The target was ribosomal protein S18-alanine N-acetyltransferase from Lactobacillales. The site spanned helices, loops and strands, combining exposed hydrophobic side chains with an acidic patch.

Target sequence: MQIDHLDYQWAKTQDSKDLGKMATDIHASLHQAFSTDLSWSANAIDASLNNPYHHFFIMRDPANLEIVGLAHFQLIFDEVELFNIAILPDYRRQGLSYRLLEEALLYFAQNKGKLVTLEVRSRNQAARQLYEKLAFKQIASRPNYYPVDLDDAIIYQRNLLDKI

Starting nanobody, numbered sequentially rather than by an antibody scheme: EVQLVESGGGVVQPGGSLRLSCAASGFTIRDSNMSWVRQAPGKGPEWVSSILVKSGRTLYADSVKGRFTISRDNSKNTLYLQMNSLRPEDTALYYCAKEERGQGRFLVYSSQGTLVTVSS

Modelled complex:
Amino acid sequence: MQIDHLDYQWAKTQDSKDLGKMATDIHASLHQAFSTDLSWSANAIDASLNNPYHHFFIMRDPANLEIVGLAHFQLIFDEVELFNIAILPDYRRQGLSYRLLEEALLYFAQNKGKLVTLEVRSRNQAARQLYEKLAFKQIASRPNYYPVDLDDAIIYQRNLLDKI
Amino acid sequence: EVQLVESGGGVVQPGGSLRLSCAASGFTIRDSNMSWVRQAPGKGPEWVSSILVKSGRTLYADSVKGRFTISRDNSKNTLYLQMNSLRPEDTALYYCAKEERGQGRFLVYSSQGTLVTVSS
């Protein structure tokens, strides 16, 4: 699997057509990876690729160059926030989420990041175990945070200054 | 149902000012990161500004920094963009966007936008 980092500096080297196609491909992968139909568009992702605070890490299968995983972060000053991580269903249970996050965390540690924060559903045990394996610590919970099923949000944080 | 309705666009001369509004319903604006995004004719979308829920921090694209101000009024559930010293390159359709929460964090745009035209 090959991991590419798409940030604002990369986005500035792309014409708008190629950037729009990338946003469409990311959108399709996110839509395929999540079980819930979410109200969002490729236009939103295109705007995010052009946002200097947003960072995407894209994992491709080298056999067909298809996007099989992605992670989306915001870096503001020295604070990183994980917005999304997704692996296509057929590629799950192969350690790809761990590798994707590990690569991203190393990048942020080398590029002024000090603190990484995320939120996750309390019932998502697989994701929670992944974050704990990557040395994230639970620092808070928010009761009944998610709409519809009223699941709690668990807030995890990792200090990157403690060596990667 | 989440709805975002923009208003306040119009035609203005260079150097002029406009204030855009984004009325939100179906969620509490205080609890979401909110953004303004614009799209000029024939161009891709361009992020303009964000206001963050956790820190209250406001962020701006370099092209608008010092001229535009994002704000919100939680009692009216409304997001604003104050645009001063407008330039012809600010001509665009302006959208507000909210962070959607669920199985991840995604931006949800309004379907309409409000048109700003800066011309003499």

Initially, the binder's R101 and R105 paired with target E119 and E81, while its F106 lay against target L38 and W40, and its W47 and L59 met target Y53. Each round altered the best design so far, called the reference. All structures and binding effects were computed, not measured, and may be mistaken.

## Round 1: L59Y and R105N

The L59Y, R105N variant was predicted to engage the target far less strongly than the reference did. In CDR2, L59 had rested on target Y53 and I76. Binder R105 had supplemented its salt bridge with backbone hydrogen bonds to target F83 and N84. No reliable pose emerged. A short, neutral asparagine cannot replace that bridge, though the bulkier tyrosine may also have hurt.

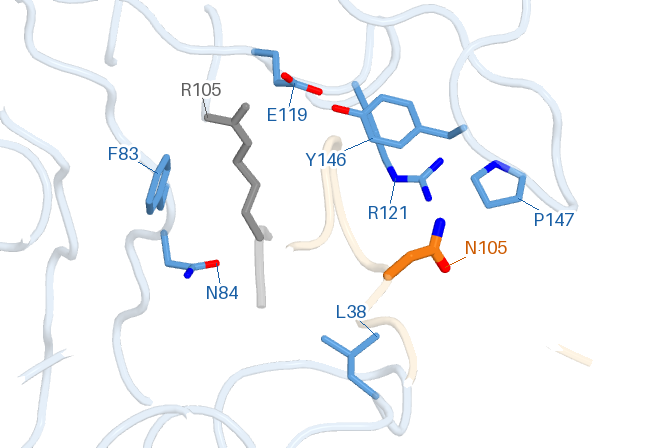
R105N overlaid on the earlier pose near target F83, N84 and E119, with the old side chain gray, the new orange and target residues blue. Here and below, any dashes link polar atoms that lie close in one sampled model; a bond that most other predictions lack is treated as absent in the text.

## Round 2: R101L, F106M and Y109I

With R101L, F106M and Y109I engineered in, the binder was modelled as a much looser partner, with no dependable placement. The swaps removed the arginine bridging to target E119, the ring against target L38 and W40, and the tyrosine hydrogen-bonded to the backbone of target N43. Any of these losses could have mattered.

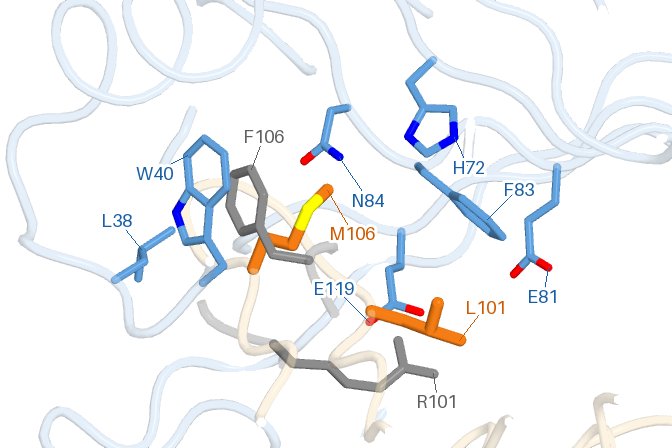
F106M and R101L overlaid on the earlier pose, near target L38, W40, E81 and E119.

## Round 3: L59D and Y109G

With L59D and Y109G, the predicted hold loosened sharply, and the pose became uncertain. Aspartate would bring a charge against the target's hydrophobic Y53 and I76, while glycine left no side chain to cover target N43 and A44. Both were plausible costs.

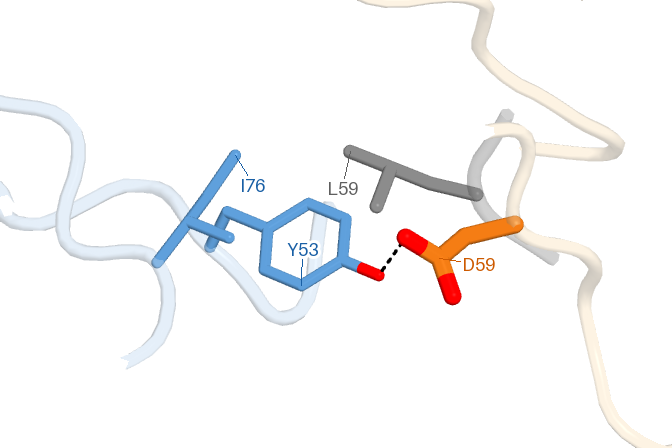
L59D beside target Y53 and I76.

## Round 4: E99M

The computed binding call for E99M, in CDR3, was a loss. Glutamate had only grazed target F83, whereas methionine packed against both it and target H54. However, the pose shifted. Although binder R101 gained a salt bridge to target E81, it lost target Y145, and binder Q103 left target F34. The added contacts apparently did not repay the rearrangement.

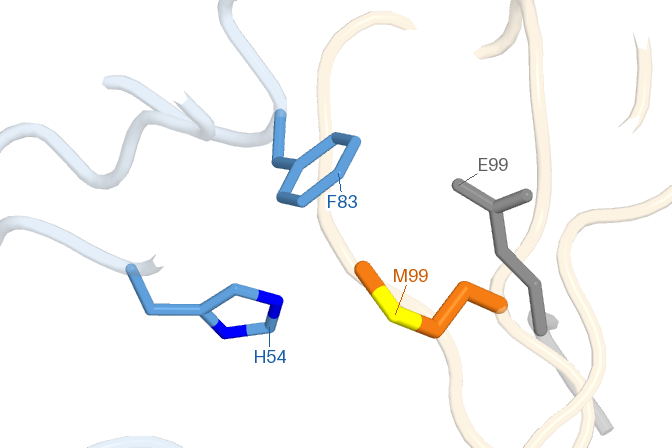
E99M beside target H54 and F83.

## Round 5: F106R

The F106R variant showed poorer predicted binding. Phenylalanine had nestled against target L38 and W40, and with arginine the binder could not be placed with confidence. This lone swap suggested that the patch preferred a hydrophobic ring to a charge that is costly to bury.

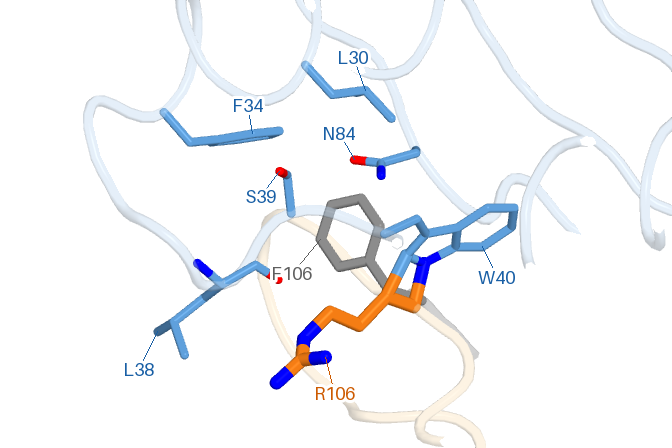
F106R among target L30, F34, L38 and W40.

## Round 6: L59V and L107I

Modelled binding after L59V and L107I was worse than that of the reference. Binder L107 had only skimmed the target around W40 and A44, and valine at 59 may have been too short to reach target Y53 and I76. Without a trustworthy pose, the cause stayed unresolved.

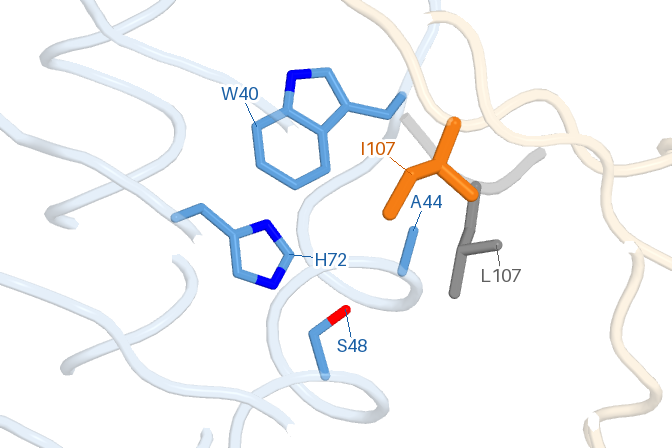
L107I near target W40, A44, S48 and H72.

## Round 7: N33Q

The N33Q variant was predicted to engage the target more strongly than the reference did. In CDR1, asparagine had made no lasting contact, but glutamine hydrogen-bonded to Q74 on a target strand, probably because its extra methylene brought the amide within reach. Binder L52 also settled against target I76. This variant became the reference.

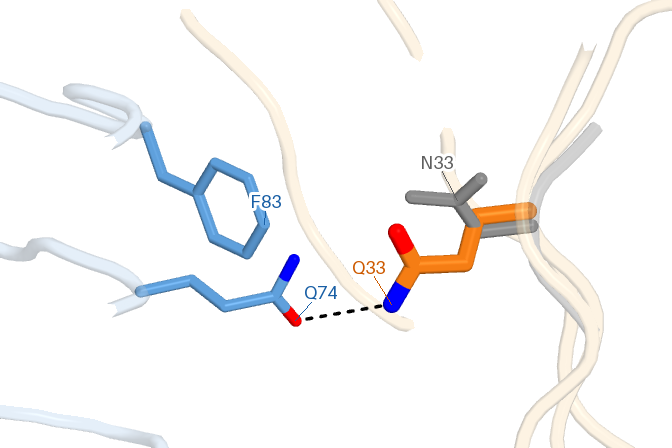
N33Q beside target Q74 and F83.

## Round 8: V53P, R105P and V108Y

Introducing V53P, R105P and V108Y made the binder a tighter partner in the prediction. Proline at 105 gave up arginine's bonds to target E81, F83 and N84 and leaned on the target's helical F34. Where valine at 108 had touched target S39, tyrosine made a backbone hydrogen bond to it and covered target W40 and A44. Position 53, in CDR2, had no steady contact either way.

Elsewhere, binder Y95 replaced Y109 as a hydrogen-bond partner of target N43, and binder R101 lost its bridge to target E119 but gained packing on target F83. New hydrophobic contact may have outweighed the lost bridges, though no single swap could be credited. All three were carried forward.

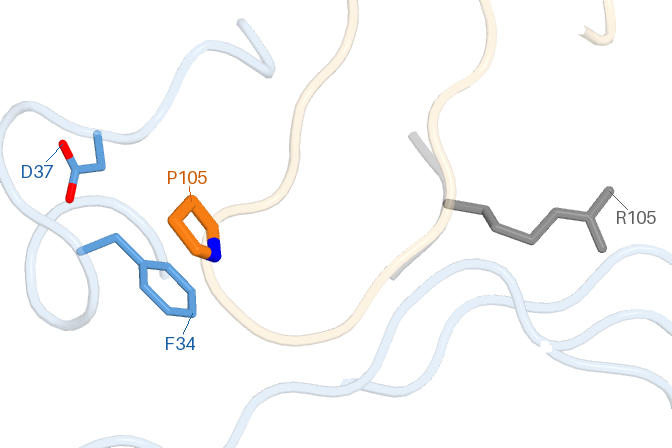
R105P near target F34 and D37, with the old binder overlaid on the new pose.

## Round 9: R101Y

With R101Y, the modelled hold loosened greatly. Tyrosine still packed against target E81 and F83 and also reached target E119, but arginine's salt bridge to E81 was gone, as was binder Y95's bond to target N43. Beside two glutamates, packing seemed a poor substitute for positive charge.

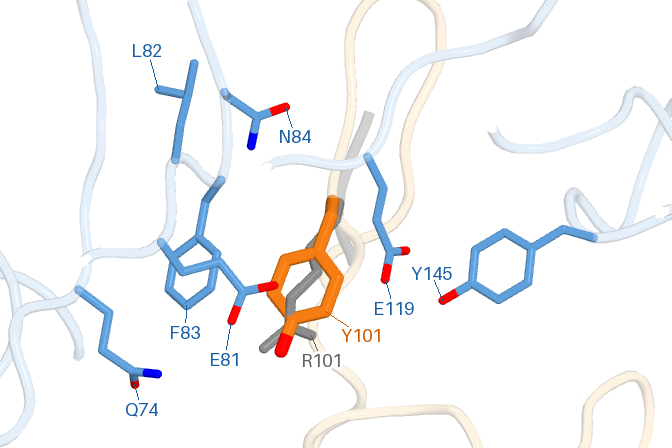
R101Y among target E81, F83, E119 and Y145.

## Round 10: L52I and G104M

For L52I with G104M, the computed call was a loss. Isoleucine preserved the contact with target I76, and methionine pressed on target F34, which glycine had scarcely reached. Binder D31 gained a backbone hydrogen bond to target Y145, but binder Y95 lost its bond to target N43 and binder Q103 its packing on target Y131. Fitting a larger residue may have disturbed these other contacts.

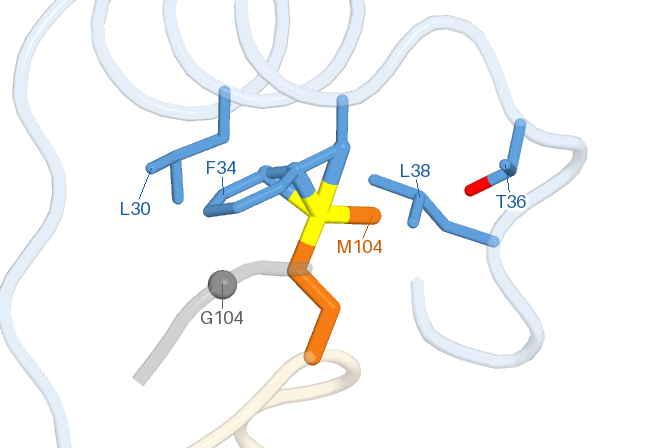
G104M near target L30, F34, T36 and L38, with the old binder overlaid on the new pose.

## Round 11: L59W, E100V and R101M

The L59W, E100V, R101M variant showed far poorer predicted binding and gave no credible pose. In CDR3, E100 had held no stable contact. The likelier costs were methionine's inability to form a salt bridge with target E81 and tryptophan's bulk against target Y53 and I76.

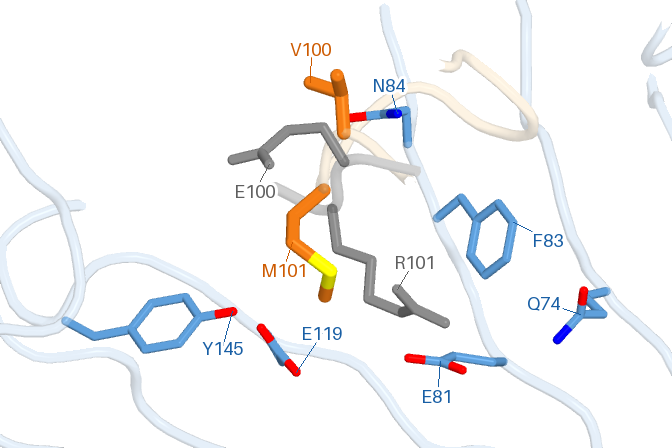
R101M and E100V overlaid on the earlier pose, near target E81, F83 and E119.

## Round 12: L52F and L107S

Expected binding after L52F and L107S was far worse than that of the reference. Phenylalanine retained target I76 and added target Q74, while serine, like the leucine before it, merely brushed the loop around target S39. These contacts did not explain so large a drop.

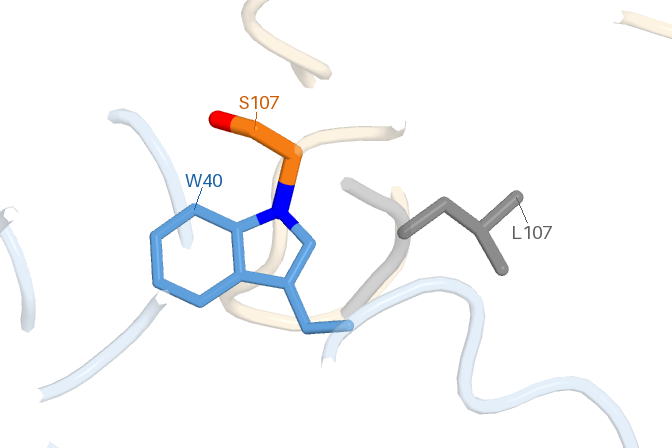
L107S near target W40, with the old binder overlaid on the new pose.

## Round 13: K54R and S55D

The K54R, S55D variant was predicted to engage the target more strongly than the reference did. In CDR2, lysine had sat near the like-charged target R142. Arginine remained near it but also formed a salt bridge with target E119. Position 55 made no persistent contact before or after, while binder R57 gained a bridge to target E79. Better pairing with the acidic strands probably helped, and both swaps joined the reference.

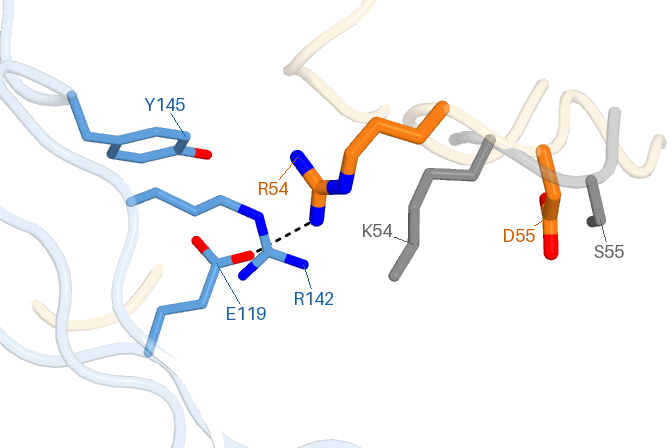
K54R and S55D near target E119, R142 and Y145.

## Round 14: Q33L and Y108V

With Q33L and Y108V built in, the binder was modelled as a much looser partner. Leucine exchanged the hydrogen bond to target Q74 for packing on target F83. Valine kept the backbone bond to target S39 and the contact with target W40, but no longer reached target A44. Either the missing amide or the smaller footprint could have been responsible.

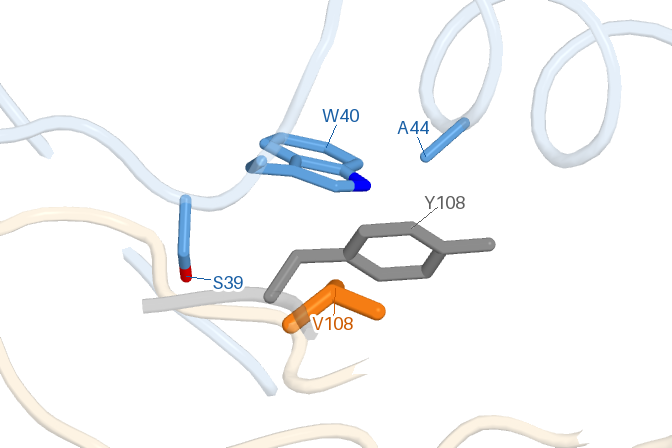
Y108V beside target S39, W40 and A44.

## Round 15: Q33M, L107V and Y108L

With Q33M, L107V and Y108L, the predicted hold loosened severely. Methionine likewise abandoned target Q74 for target F83. Valine at 107 packed against target L38, and leucine at 108 moved its backbone bond from target S39 to L38, keeping W40 but losing A44. New contacts elsewhere, including binder E99 with target H72, did not rescue the design. This again implicated the binder's glutamine or tyrosine without separating them.

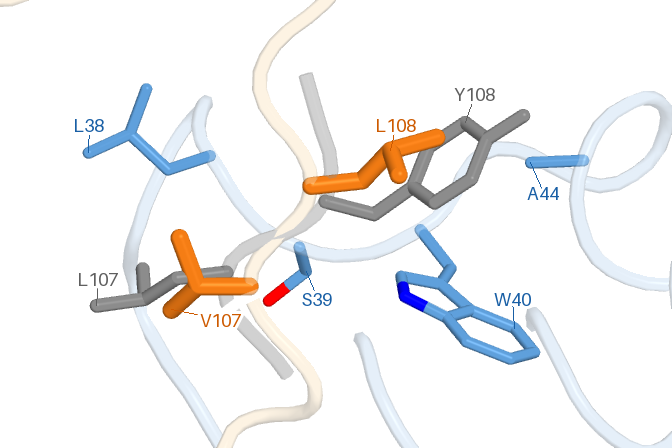
Y108L and L107V beside target L38, S39, W40 and A44.

## What the predictions favored

The best design came from round 13. It carried N33Q, V53P, K54R, S55D, R105P and V108Y, and was predicted to bind far better than the start, with a confidently modelled interface.

Final sequence: EVQLVESGGGVVQPGGSLRLSCAASGFTIRDSQMSWVRQAPGKGPEWVSSILPRDGRTLYADSVKGRFTISRDNSKNTLYLQMNSLRPEDTALYYCAKEERGQGPFLYYSSQGTLVTVSS

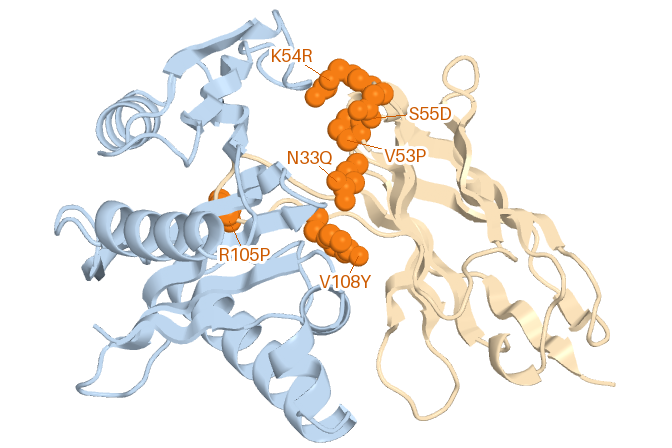
The final complex, with the target pale blue, the binder pale orange and side chains that differ from the start as orange spheres.

The predictions favored positive charge facing the target's acidic strands, with binder R101, R54 and R57 meeting E81, E119 and E79 respectively. They also favored a glutamine at binder position 33, long enough to hydrogen-bond to target Q74.

On the hydrophobic surfaces, they favored aromatic rings at binder positions 106 and 108 around target W40, and accommodated proline at 105 against target F34. Leucines at binder 52 and 59 covered target I76, and every variant replacing either fared worse, though always alongside other swaps. The framework's P45, W47 and Y95 met the target from N43 to Y53 but were never varied.

Single swaps gave the clearest support to binder Q33, R101 and F106. The predictions argued against removing the charge at 101, introducing one at 106, or adding hydrophobic packing at the expense of established hydrogen bonds.